What an antibody needs to hold the mixed surface of the Cro regulator

A protein surface that is partly greasy and partly polar sets a binder two tasks at once. Exposed hydrophobic side chains want to be covered, while the polar groups between them want hydrogen-bonding partners, and a glycine-rich stretch offers little side chain to hold. The target here, the DNA-binding transcriptional regulator Cro, presents all three features. Every structure and every verdict on binding below comes from computation; nothing has been measured at the bench.

The target chain is: MSQTSTFQSLVGYFGTQIKTAELLKVDQATVSGWVRGKHGMSPAVALRAQKLTGGAFTAAQLCPSVFTEPPLDEVASQ

The starting antibody, given as its heavy and light variable domains, is: VH: EVHLVESGGALVKPGGSLKLSCAASGFTFSRHSMSWVRQTPDKRLEWVATIYWYNGDTYYPDSVKGQFTISRDNAKNTLYLQMSSLKSEDTAMYYCSIFRNSPVTYWGQGTSVTVSS VL: DVLMTQTPLSLPVSLGDQASISCKSSQSLLYPNNNENLEWYLQKPGQSPKLLVYKVSNRASGVPDRFSGSGSGTDFTLKISRVEAEDLGTYYCFQKLGNKSAFGGGTKLEIK

Predicted starting complex, target first:
Amino acid sequence: MSQTSTFQSLVGYFGTQIKTAELLKVDQATVSGWVRGKHGMSPAVALRAQKLTGGAFTAAQLCPSVFTEPPLDEVASQ
Amino acid sequence: EVHLVESGGALVKPGGSLKLSCAASGFTFSRHSMSWVRQTPDKRLEWVATIYWYNGDTYYPDSVKGQFTISRDNAKNTLYLQMSSLKSEDTAMYYCSIFRNSPVTYWGQGTSVTVSS
Amino acid sequence: DVLMTQTPLSLPVSLGDQASISCKSSQSLLYPNNNENLEWYLQKPGQSPKLLVYKVSNRASGVPDRFSGSGSGTDFTLKISRVEAEDLGTYYCFQKLGNKSAFGGGTKLEIK
């Protein structure tokens, strides 16, 4: 689904945007920007969120441009 | 073609240690997270460890936390499972697998670990 | 840790019967993409488990259409509309939640 729905779920996991900002060591405006789709989450913050949530949210879910793995096999489709 | 080949399974006495290996080929090993899964004699499947490619973070269920250590050597395309303080309930076939969100599943053939007096 | 509970543990059938296997998770998730990672596997004797269904309801390549997965939230079901001899074995549900995973305890589909 959309990246913003993932961030909305993350905020729900921590409770509020303020708590999310405090725990992830960012400004609340940064969290609002995630939820509204103004900007993405940085790789460093994504890793912190993965650790703090005990893996309930992964870095690949939060920052897919950096952490999504490549395809395993693109040439075996014959 | 993706291949995963486990090795190092043995008969071990309780309290002993064992290190399993998984040789990987046919994909970019360094860019994929990996897991170990075991199947006990009663046919139950249990996930026992995951290691992430991007930061090396490791995760374990409570049942083996502090007992097992997953590691990898990207230069050798090899995944490892270090097992210590082995107990009879650790008797199982141990499989390595690729940890992905993709629908494709790859498992090795397994290596057998028996913990018996 | 997430618990996955499968019922029944053993499911005796006659060939041609419909079969239904239940899987329940100990946690309900608020974000939709976690439900995508509920899978069903079949393990035949002497073989590694083989993927049947992924993301709750999608059949893996080569899986006959008599297999169907359904469910949401915490309750999931695998149905086999007409059991054939090749369908016998042990079925497992599997959920990948974040960076941890969990299997159900298995359901043995066997002939009465």

Residues are numbered sequentially along each chain, not by an antibody scheme. On the target, the site includes helix residues such as Tyr13, Leu47, Gln50 and Phe67, the loop Gly54-Gly55-Ala56-Phe57, and a second loop running from Thr68 to Ala76, with Glu69, Pro70 and Leu72 in it. Each variant below is built on the baseline, meaning the best design so far.

The first variant puts phenylalanine in place of heavy Tyr54, in the second heavy-chain loop (CDR-H2). This replacement removes a hydroxyl and keeps the ring. The starting antibody has no reliably modelled placement on the target, so the contacts of Tyr54 cannot be stated. In the presence of phenylalanine, predicted binding to the target appears diminished, and the starting design remains the baseline. The variant's placement is equally uncertain, so the contacts offer no explanation.

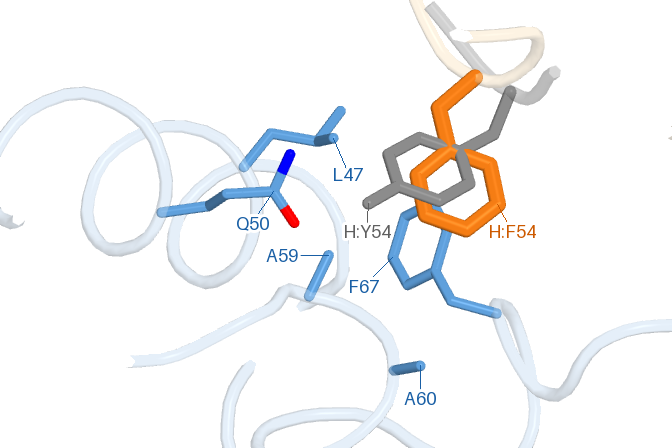
Phenylalanine (orange) in place of heavy Tyr54 (gray), with target residues (blue) including Leu47, Gln50 and Phe67. Only one of the repeated predictions is pictured each time, with dashes for its possible hydrogen bonds; only those that persist from model to model count as bonds in the text.

The next variant has leucine in place of heavy Ile98, in CDR-H3. The two side chains are equally greasy and differ only in where they branch. What Ile98 touches is again unknown. If this replacement is made, the binder is predicted to bind the target better, and the variant becomes the baseline. Leu98 now packs against target Leu72, a sensible pairing of two hydrophobic side chains, though without a clear earlier pose the gain cannot be traced to that contact.

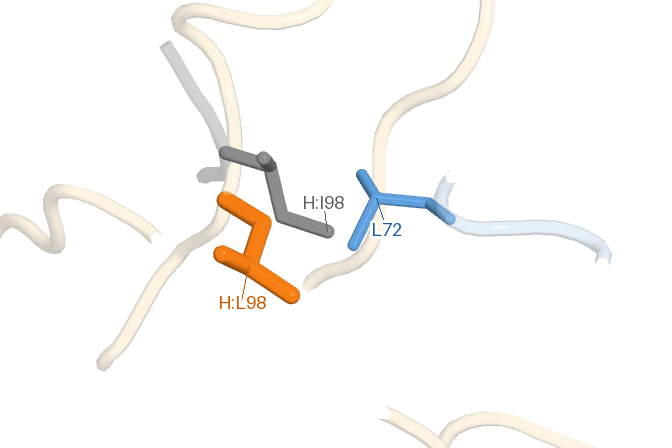
Leucine in place of heavy Ile98, shown with target Leu72.

Two replacements in CDR-H1 come together next: leucine in place of heavy Phe27 and lysine in place of heavy Arg31. In the baseline, Phe27 packs against target Leu72 and Arg31 against target Pro70. Scored computationally, the pair comes out as detrimental, and the baseline stands. Lys31 keeps the contact with Pro70, but Leu27 has only a slight touch on Val75. The whole pose shifts: heavy His32 loses its hydrogen bonds to Glu69 and to the backbone of Pro70, while heavy Arg100 gains a salt bridge with Glu69. The loss of the aromatic ring at 27 may matter, but the two changes are not separated.

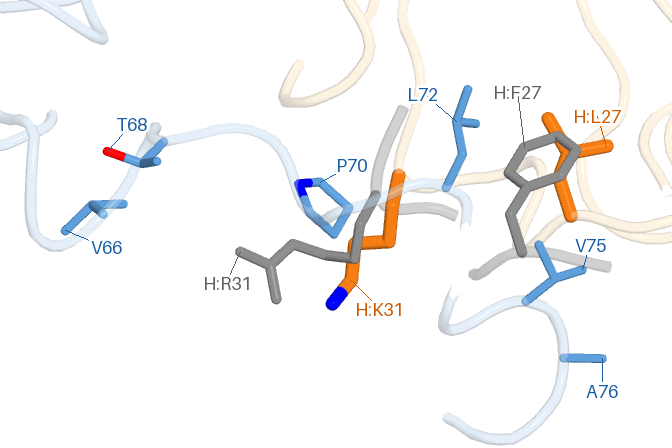
Leucine in place of heavy Phe27 and lysine in place of heavy Arg31, with target residues including Pro70, Leu72 and Val75.

On the light chain, phenylalanine goes in place of Asn99, in CDR-L3. Asn99 hydrogen-bonds to the backbone of target Gly54 through both its own backbone and its side chain. Model output for this replacement shows improved predicted binding to the target, and the variant is the new baseline. Phe99 packs on target Gln50, Gly55 and Thr58, while heavy Tyr54 gives up a hydrogen bond to Gln50. A likely reason is that the large ring covers more of this surface than the small polar side chain did.

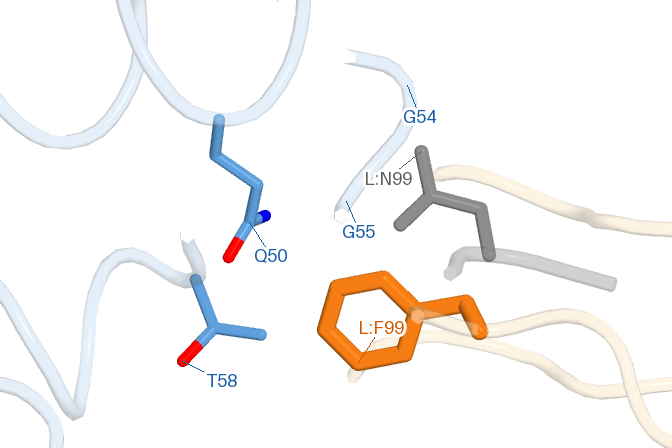
Phenylalanine in place of light Asn99, with target Gln50, Gly54, Gly55 and Thr58.

Back in CDR-H2, valine takes the place of heavy Trp53, which packs on target Phe67 and Glu69. In the presence of valine, predicted binding to the target appears diminished, so Trp53 stays. Val53 still reaches Glu69 but no longer Phe67. The pose moves, with new hydrogen bonds from heavy Tyr54 to the backbone of Thr68 and from heavy Tyr59 to Gln50, while heavy His32 loses its hydrogen bond to Glu69. The probable cause is size: valine is too small to replace the broad aromatic surface that meets Phe67.

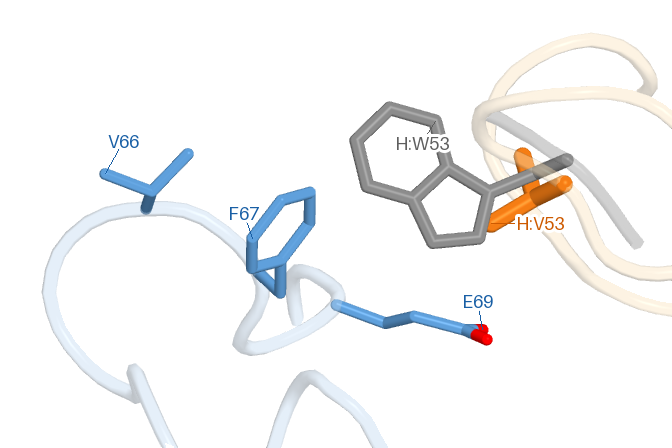
Valine in place of heavy Trp53, with target Val66, Phe67 and Glu69.

Isoleucine in place of light Gly98 adds a bulky side chain to CDR-L3 where there was none. Gly98 lies close to target Gly55 and Ala56, with only slight contact. If this replacement is made, the binder is predicted to bind the target far worse, and the baseline is kept. Ile98 makes no more than a light contact with Gly55, and heavy Arg100 even gains a hydrogen bond to the backbone of Pro70 and packing on Leu72. The listed contacts therefore do not account for so large a drop; crowding by the added bulk is a reasonable suspicion, no more.

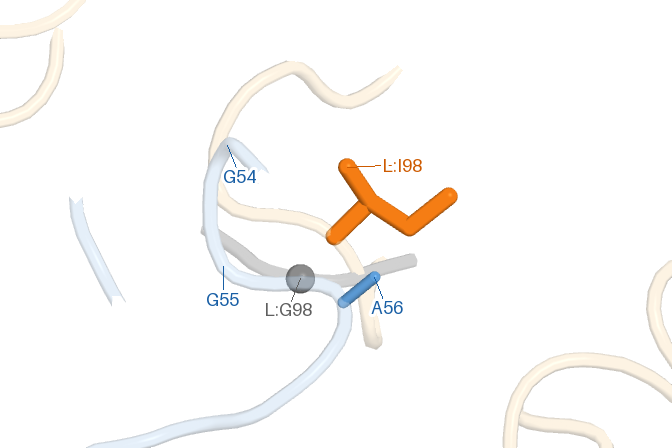
Isoleucine in place of light Gly98, with target Gly54, Gly55 and Ala56.

The following variant changes both chains, with histidine in place of heavy Tyr52 in CDR-H2 and histidine in place of light Asn33 in CDR-L1. Tyr52 packs on target Gln50; Asn33 packs on target Phe57 and hydrogen-bonds to Gln61. Scored together, the two replacements are predicted to be beneficial, and both are carried forward. His52 keeps its packing on Gln50. His33 stays against Phe57 and exchanges the bond to Gln61 for one to the backbone of Ala56. Elsewhere, heavy Tyr59 gains a hydrogen bond to Gln50 and packing on Gly55, and light Leu97 packs on Ala56. Histidine can both stack and hydrogen-bond, which may suit this mixed surface, but neither change can claim the gain alone.

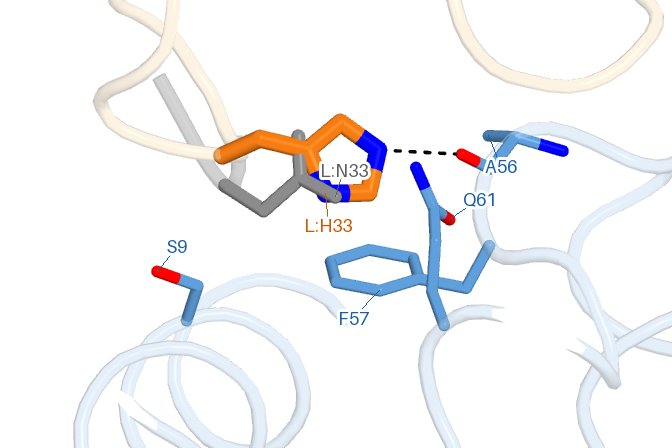
Histidine in place of light Asn33, with target Ser9, Ala56, Phe57 and Gln61.

Proline in place of heavy Asn55 is another CDR-H2 variant. Asn55 makes only marginal contact with target Leu47. Model output for this replacement shows severely impaired predicted binding, and Asn55 is retained. Pro55 actually packs more fully on Leu47, but heavy His52 loses its packing on Gln50, and heavy Tyr59 loses both its hydrogen bond to Gln50 and its packing on Gly55. One extra greasy contact apparently does not repay those losses.

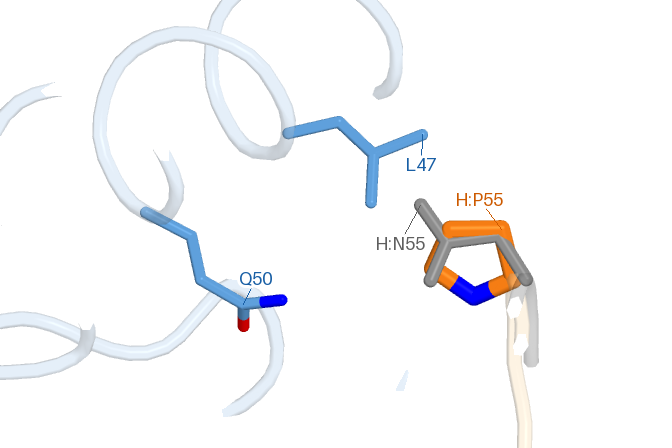
Proline in place of heavy Asn55, with target Leu47 and Gln50.

In CDR-H1, tyrosine goes in place of heavy His32. This histidine hydrogen-bonds to target Glu69 and to the backbone of Pro70, and packs on Glu69, Pro70 and Leu72. In the presence of tyrosine, predicted binding appears diminished, and His32 remains. Tyr32 preserves all the packing and the bond to the Pro70 backbone, but not the bond to Glu69. Heavy Ser33 also loses its hydrogen bond to Glu69, and heavy Asn101 and Val104 no longer pack on Leu72. The weaker polar link to an acidic residue is a plausible reason.

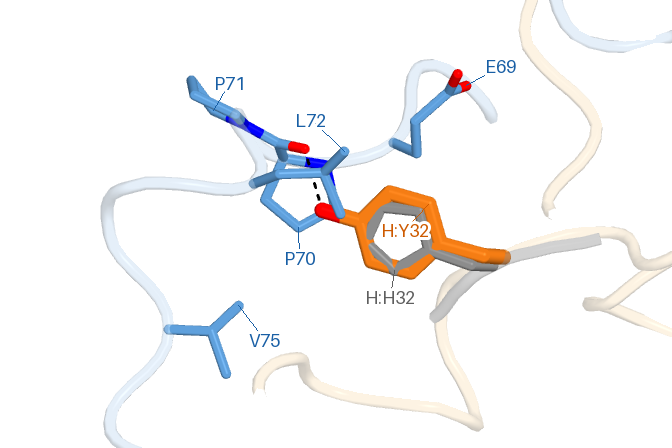
Tyrosine in place of heavy His32, with target residues including Glu69, Pro70 and Leu72.

Light Pro32, in CDR-L1, is replaced by threonine. Pro32 packs on target Tyr13 and Phe57, and its backbone hydrogen-bonds to Ser9. If threonine is put here, the binder is predicted to bind the target worse, so the proline stays. Thr32 makes only faint contact with Ser9 and Ala56. A more polar side chain is probably a poorer match for the two aromatic residues.

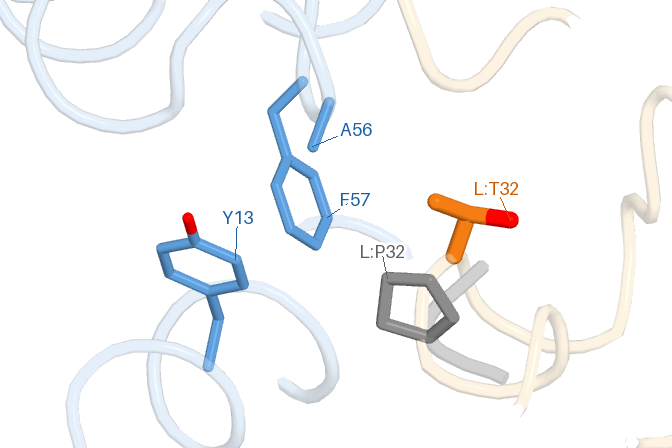
Threonine in place of light Pro32, with target Tyr13, Ala56 and Phe57.

Isoleucine in place of heavy Tyr59, in CDR-H2, tests a residue that hydrogen-bonds to target Gln50 and packs on Gln50, Gly54 and Gly55. Scored on the models, this replacement is predicted to be strongly detrimental, and the baseline is unchanged. Ile59 only grazes the two glycines. It has neither a ring to lay on this surface nor a polar group for Gln50, which likely explains the loss.

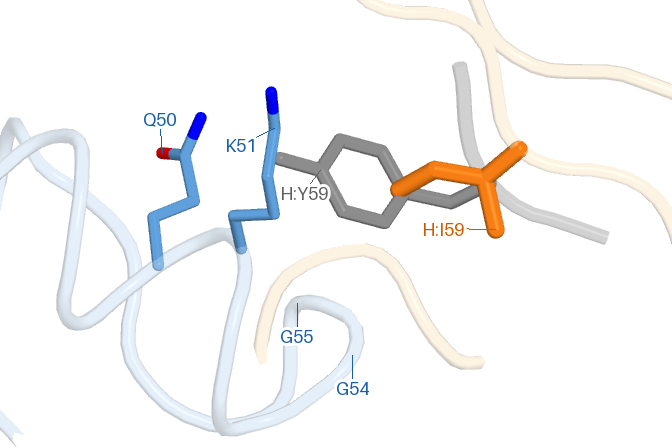
Isoleucine in place of heavy Tyr59, with target Gln50, Lys51, Gly54 and Gly55.

The same residue, heavy Tyr59, is also replaced by arginine, which is long and polar but charged and not aromatic. The contacts at stake are the same, with Gln50, Gly54 and Gly55. Model output for arginine shows severely impaired predicted binding, and Tyr59 is kept. No reliable placement emerges, so the new contacts are unknown. Taken with isoleucine, the result suggests that neither grease alone nor polarity alone stands in for tyrosine, which combines a ring with a hydroxyl.

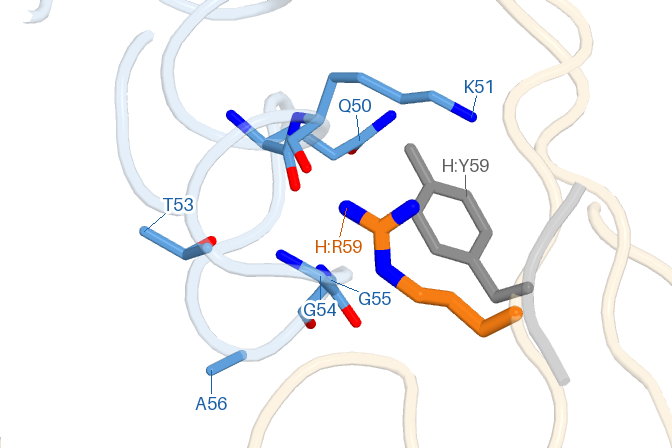
Arginine in place of heavy Tyr59, laid onto the earlier design's pose, with target residues including Gln50, Lys51 and Gly55.

Proline in place of heavy Phe27 returns to CDR-H1, this time as a single change. Phe27 packs on target Leu72. In the presence of proline, predicted binding appears diminished, and Phe27 stays. Pro27 has no lasting contact with the target, and heavy His32 loses its hydrogen bond to the backbone of Pro70. Proline's smaller, non-aromatic side chain probably cannot cover Leu72 as phenylalanine does.

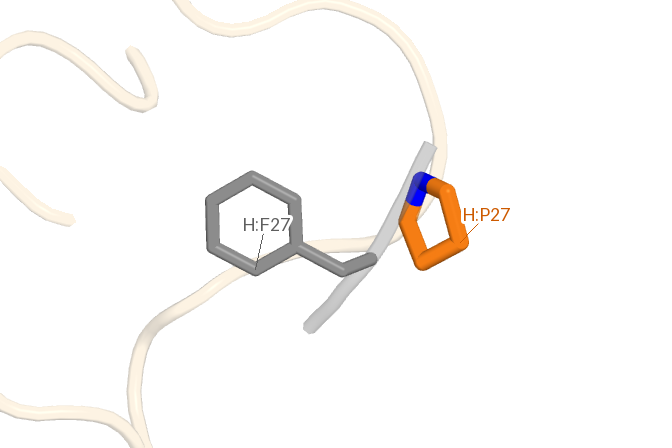
Proline in place of heavy Phe27, with the old binder laid onto the new pose; no target residue is close enough to be drawn.

On the light chain, serine goes in place of His33, which hydrogen-bonds to the backbone of target Ala56 and packs on Phe57. If this replacement is made, the binder is predicted to bind the target worse, and the histidine is retained. Ser33 still packs on Phe57 but loses the bond to Ala56. Light Pro32 also loses its backbone bond to Ser9, and heavy His52 its packing on Gln50, against small gains on Ala56 and Met1. Serine is probably too small to do both of histidine's jobs.

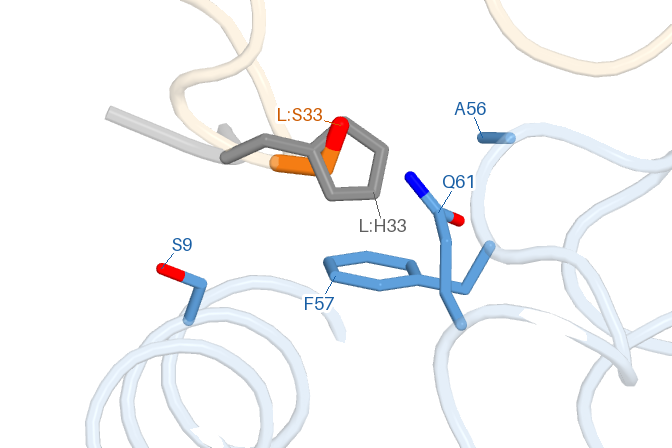
Serine in place of light His33, with target Ser9, Ala56, Phe57 and Gln61.

Another CDR-H1 pair has isoleucine in place of heavy Phe27 and leucine in place of heavy Arg31. As before, Phe27 packs on target Leu72 and Arg31 on target Pro70. Scored together, these replacements are predicted to be strongly detrimental, and neither is kept. Leu31 still packs on Pro70, while Ile27 has only a weak touch on Leu72. Heavy His32 loses its bond to the Pro70 backbone, and light Leu97 its packing on Ala56. The thinner cover over Leu72 fits the outcome, though the loss of arginine's charge could contribute too.

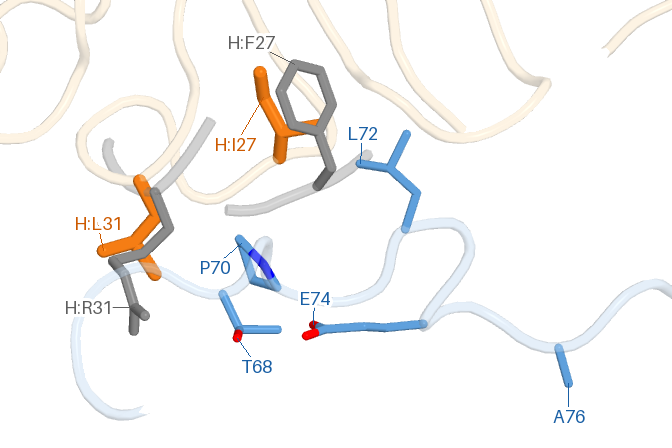
Isoleucine in place of heavy Phe27 and leucine in place of heavy Arg31, with target residues including Pro70 and Leu72.

Aspartate in place of light His33 brings a negative charge to the spot beside target Ala56 and Phe57, where the histidine hydrogen-bonds and packs. Model output for this replacement shows impaired predicted binding, and His33 stays. Asp33 hydrogen-bonds to Gln61 and packs on Met1, but leaves both Ala56 and Phe57. Heavy His52 and Tyr59 lose packing on Gln50 and Gly55 respectively. A charged, non-aromatic side chain is likely a poor partner for Phe57.

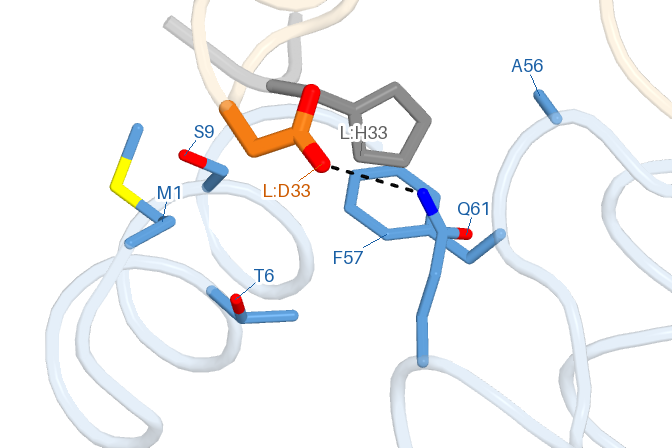
Aspartate in place of light His33, with target residues including Met1, Ala56, Phe57 and Gln61.

In CDR-H3, histidine goes in place of heavy Tyr106, which packs on target Leu72. In the presence of histidine, predicted binding appears strongly diminished, and the tyrosine is kept. His106 has no lasting contact with the target, and the pose shifts. Heavy His32 loses its bonds to Glu69 and the Pro70 backbone, and heavy Ser33 its backbone bond to Glu69; new packing on Val66, Leu47 and Glu69 does not make up for this. The smaller, more polar ring is probably a weaker match for Leu72.

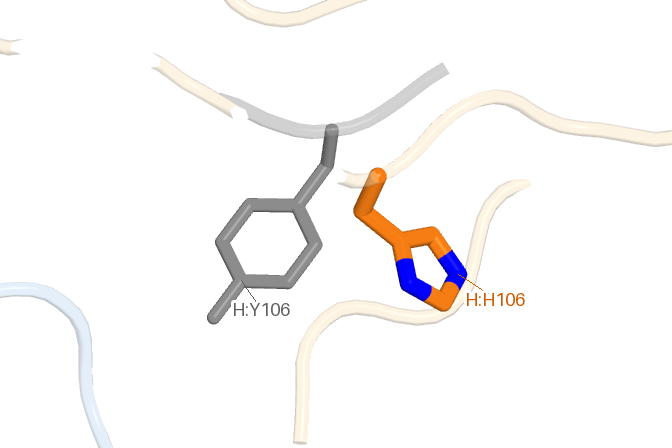
Histidine in place of heavy Tyr106, with the old binder laid onto the new pose; no target residue is close enough to be drawn.

Leucine in place of heavy Arg100, also in CDR-H3, swaps a long charged side chain for a greasy one. In the baseline, Arg100 has no lasting contact with the target. If this replacement is made, the binder is predicted to bind the target better, and leucine is carried forward. Leu100 does not touch the target steadily either. The one recorded gain is heavy Tyr59 packing on Lys51, which is too little to explain the improvement.

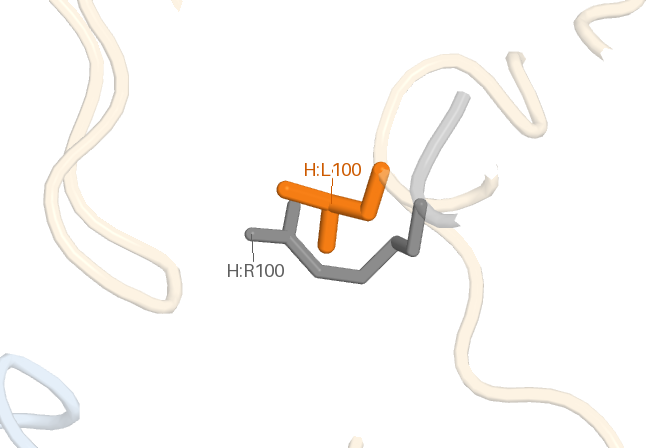
Leucine in place of heavy Arg100; no target residue is close enough to be drawn.

This last variant is the overall best, and it is predicted to bind far better than the starting antibody, with a confidently modelled interface. It carries His52, Leu98 and Leu100 on the heavy chain and His33 and Phe99 on the light chain: VH: EVHLVESGGALVKPGGSLKLSCAASGFTFSRHSMSWVRQTPDKRLEWVATIHWYNGDTYYPDSVKGQFTISRDNAKNTLYLQMSSLKSEDTAMYYCSLFLNSPVTYWGQGTSVTVSS VL: DVLMTQTPLSLPVSLGDQASISCKSSQSLLYPHNNENLEWYLQKPGQSPKLLVYKVSNRASGVPDRFSGSGSGTDFTLKISRVEAEDLGTYYCFQKLGFKSAFGGGTKLEIK

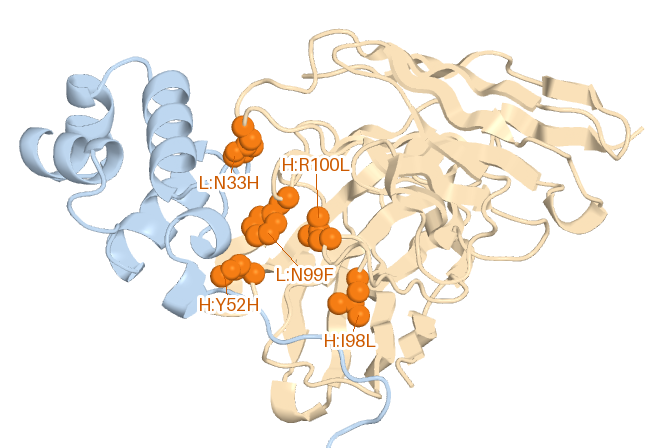
The whole final complex, target pale blue and binder pale orange, with side chains that differ from the start as orange spheres.

For this target, the predictions favor a hydrophobic cluster over Leu72, built from heavy Phe27, Leu98 and Tyr106. Proline alone at 27 weakens predicted binding, and leucine and isoleucine fare no better there, though each came with a change at Arg31. Beside this cluster, heavy His32 suits Glu69 and Pro70 because it packs and hydrogen-bonds to both. Heavy Trp53 supplies the broad aromatic surface for Phe67.

Around Gln50 and the glycines, the predictions favor heavy Tyr59, a ring with a hydroxyl, and light Phe99, a large ring. On the light chain, Pro32 serves Tyr13 and Phe57, while His33 serves Phe57 and the Ala56 backbone better than serine or aspartate does. Its advantage over the original asparagine is less certain, since it arrived together with heavy His52.

What the predictions advise against is trimming the aromatic residues, putting a charge at heavy 59 or light 33, adding bulk at light Gly98, or placing proline at heavy 55. Leucine at heavy 100 is favored for reasons the contacts do not reveal, a reminder that a residue can matter without touching the target.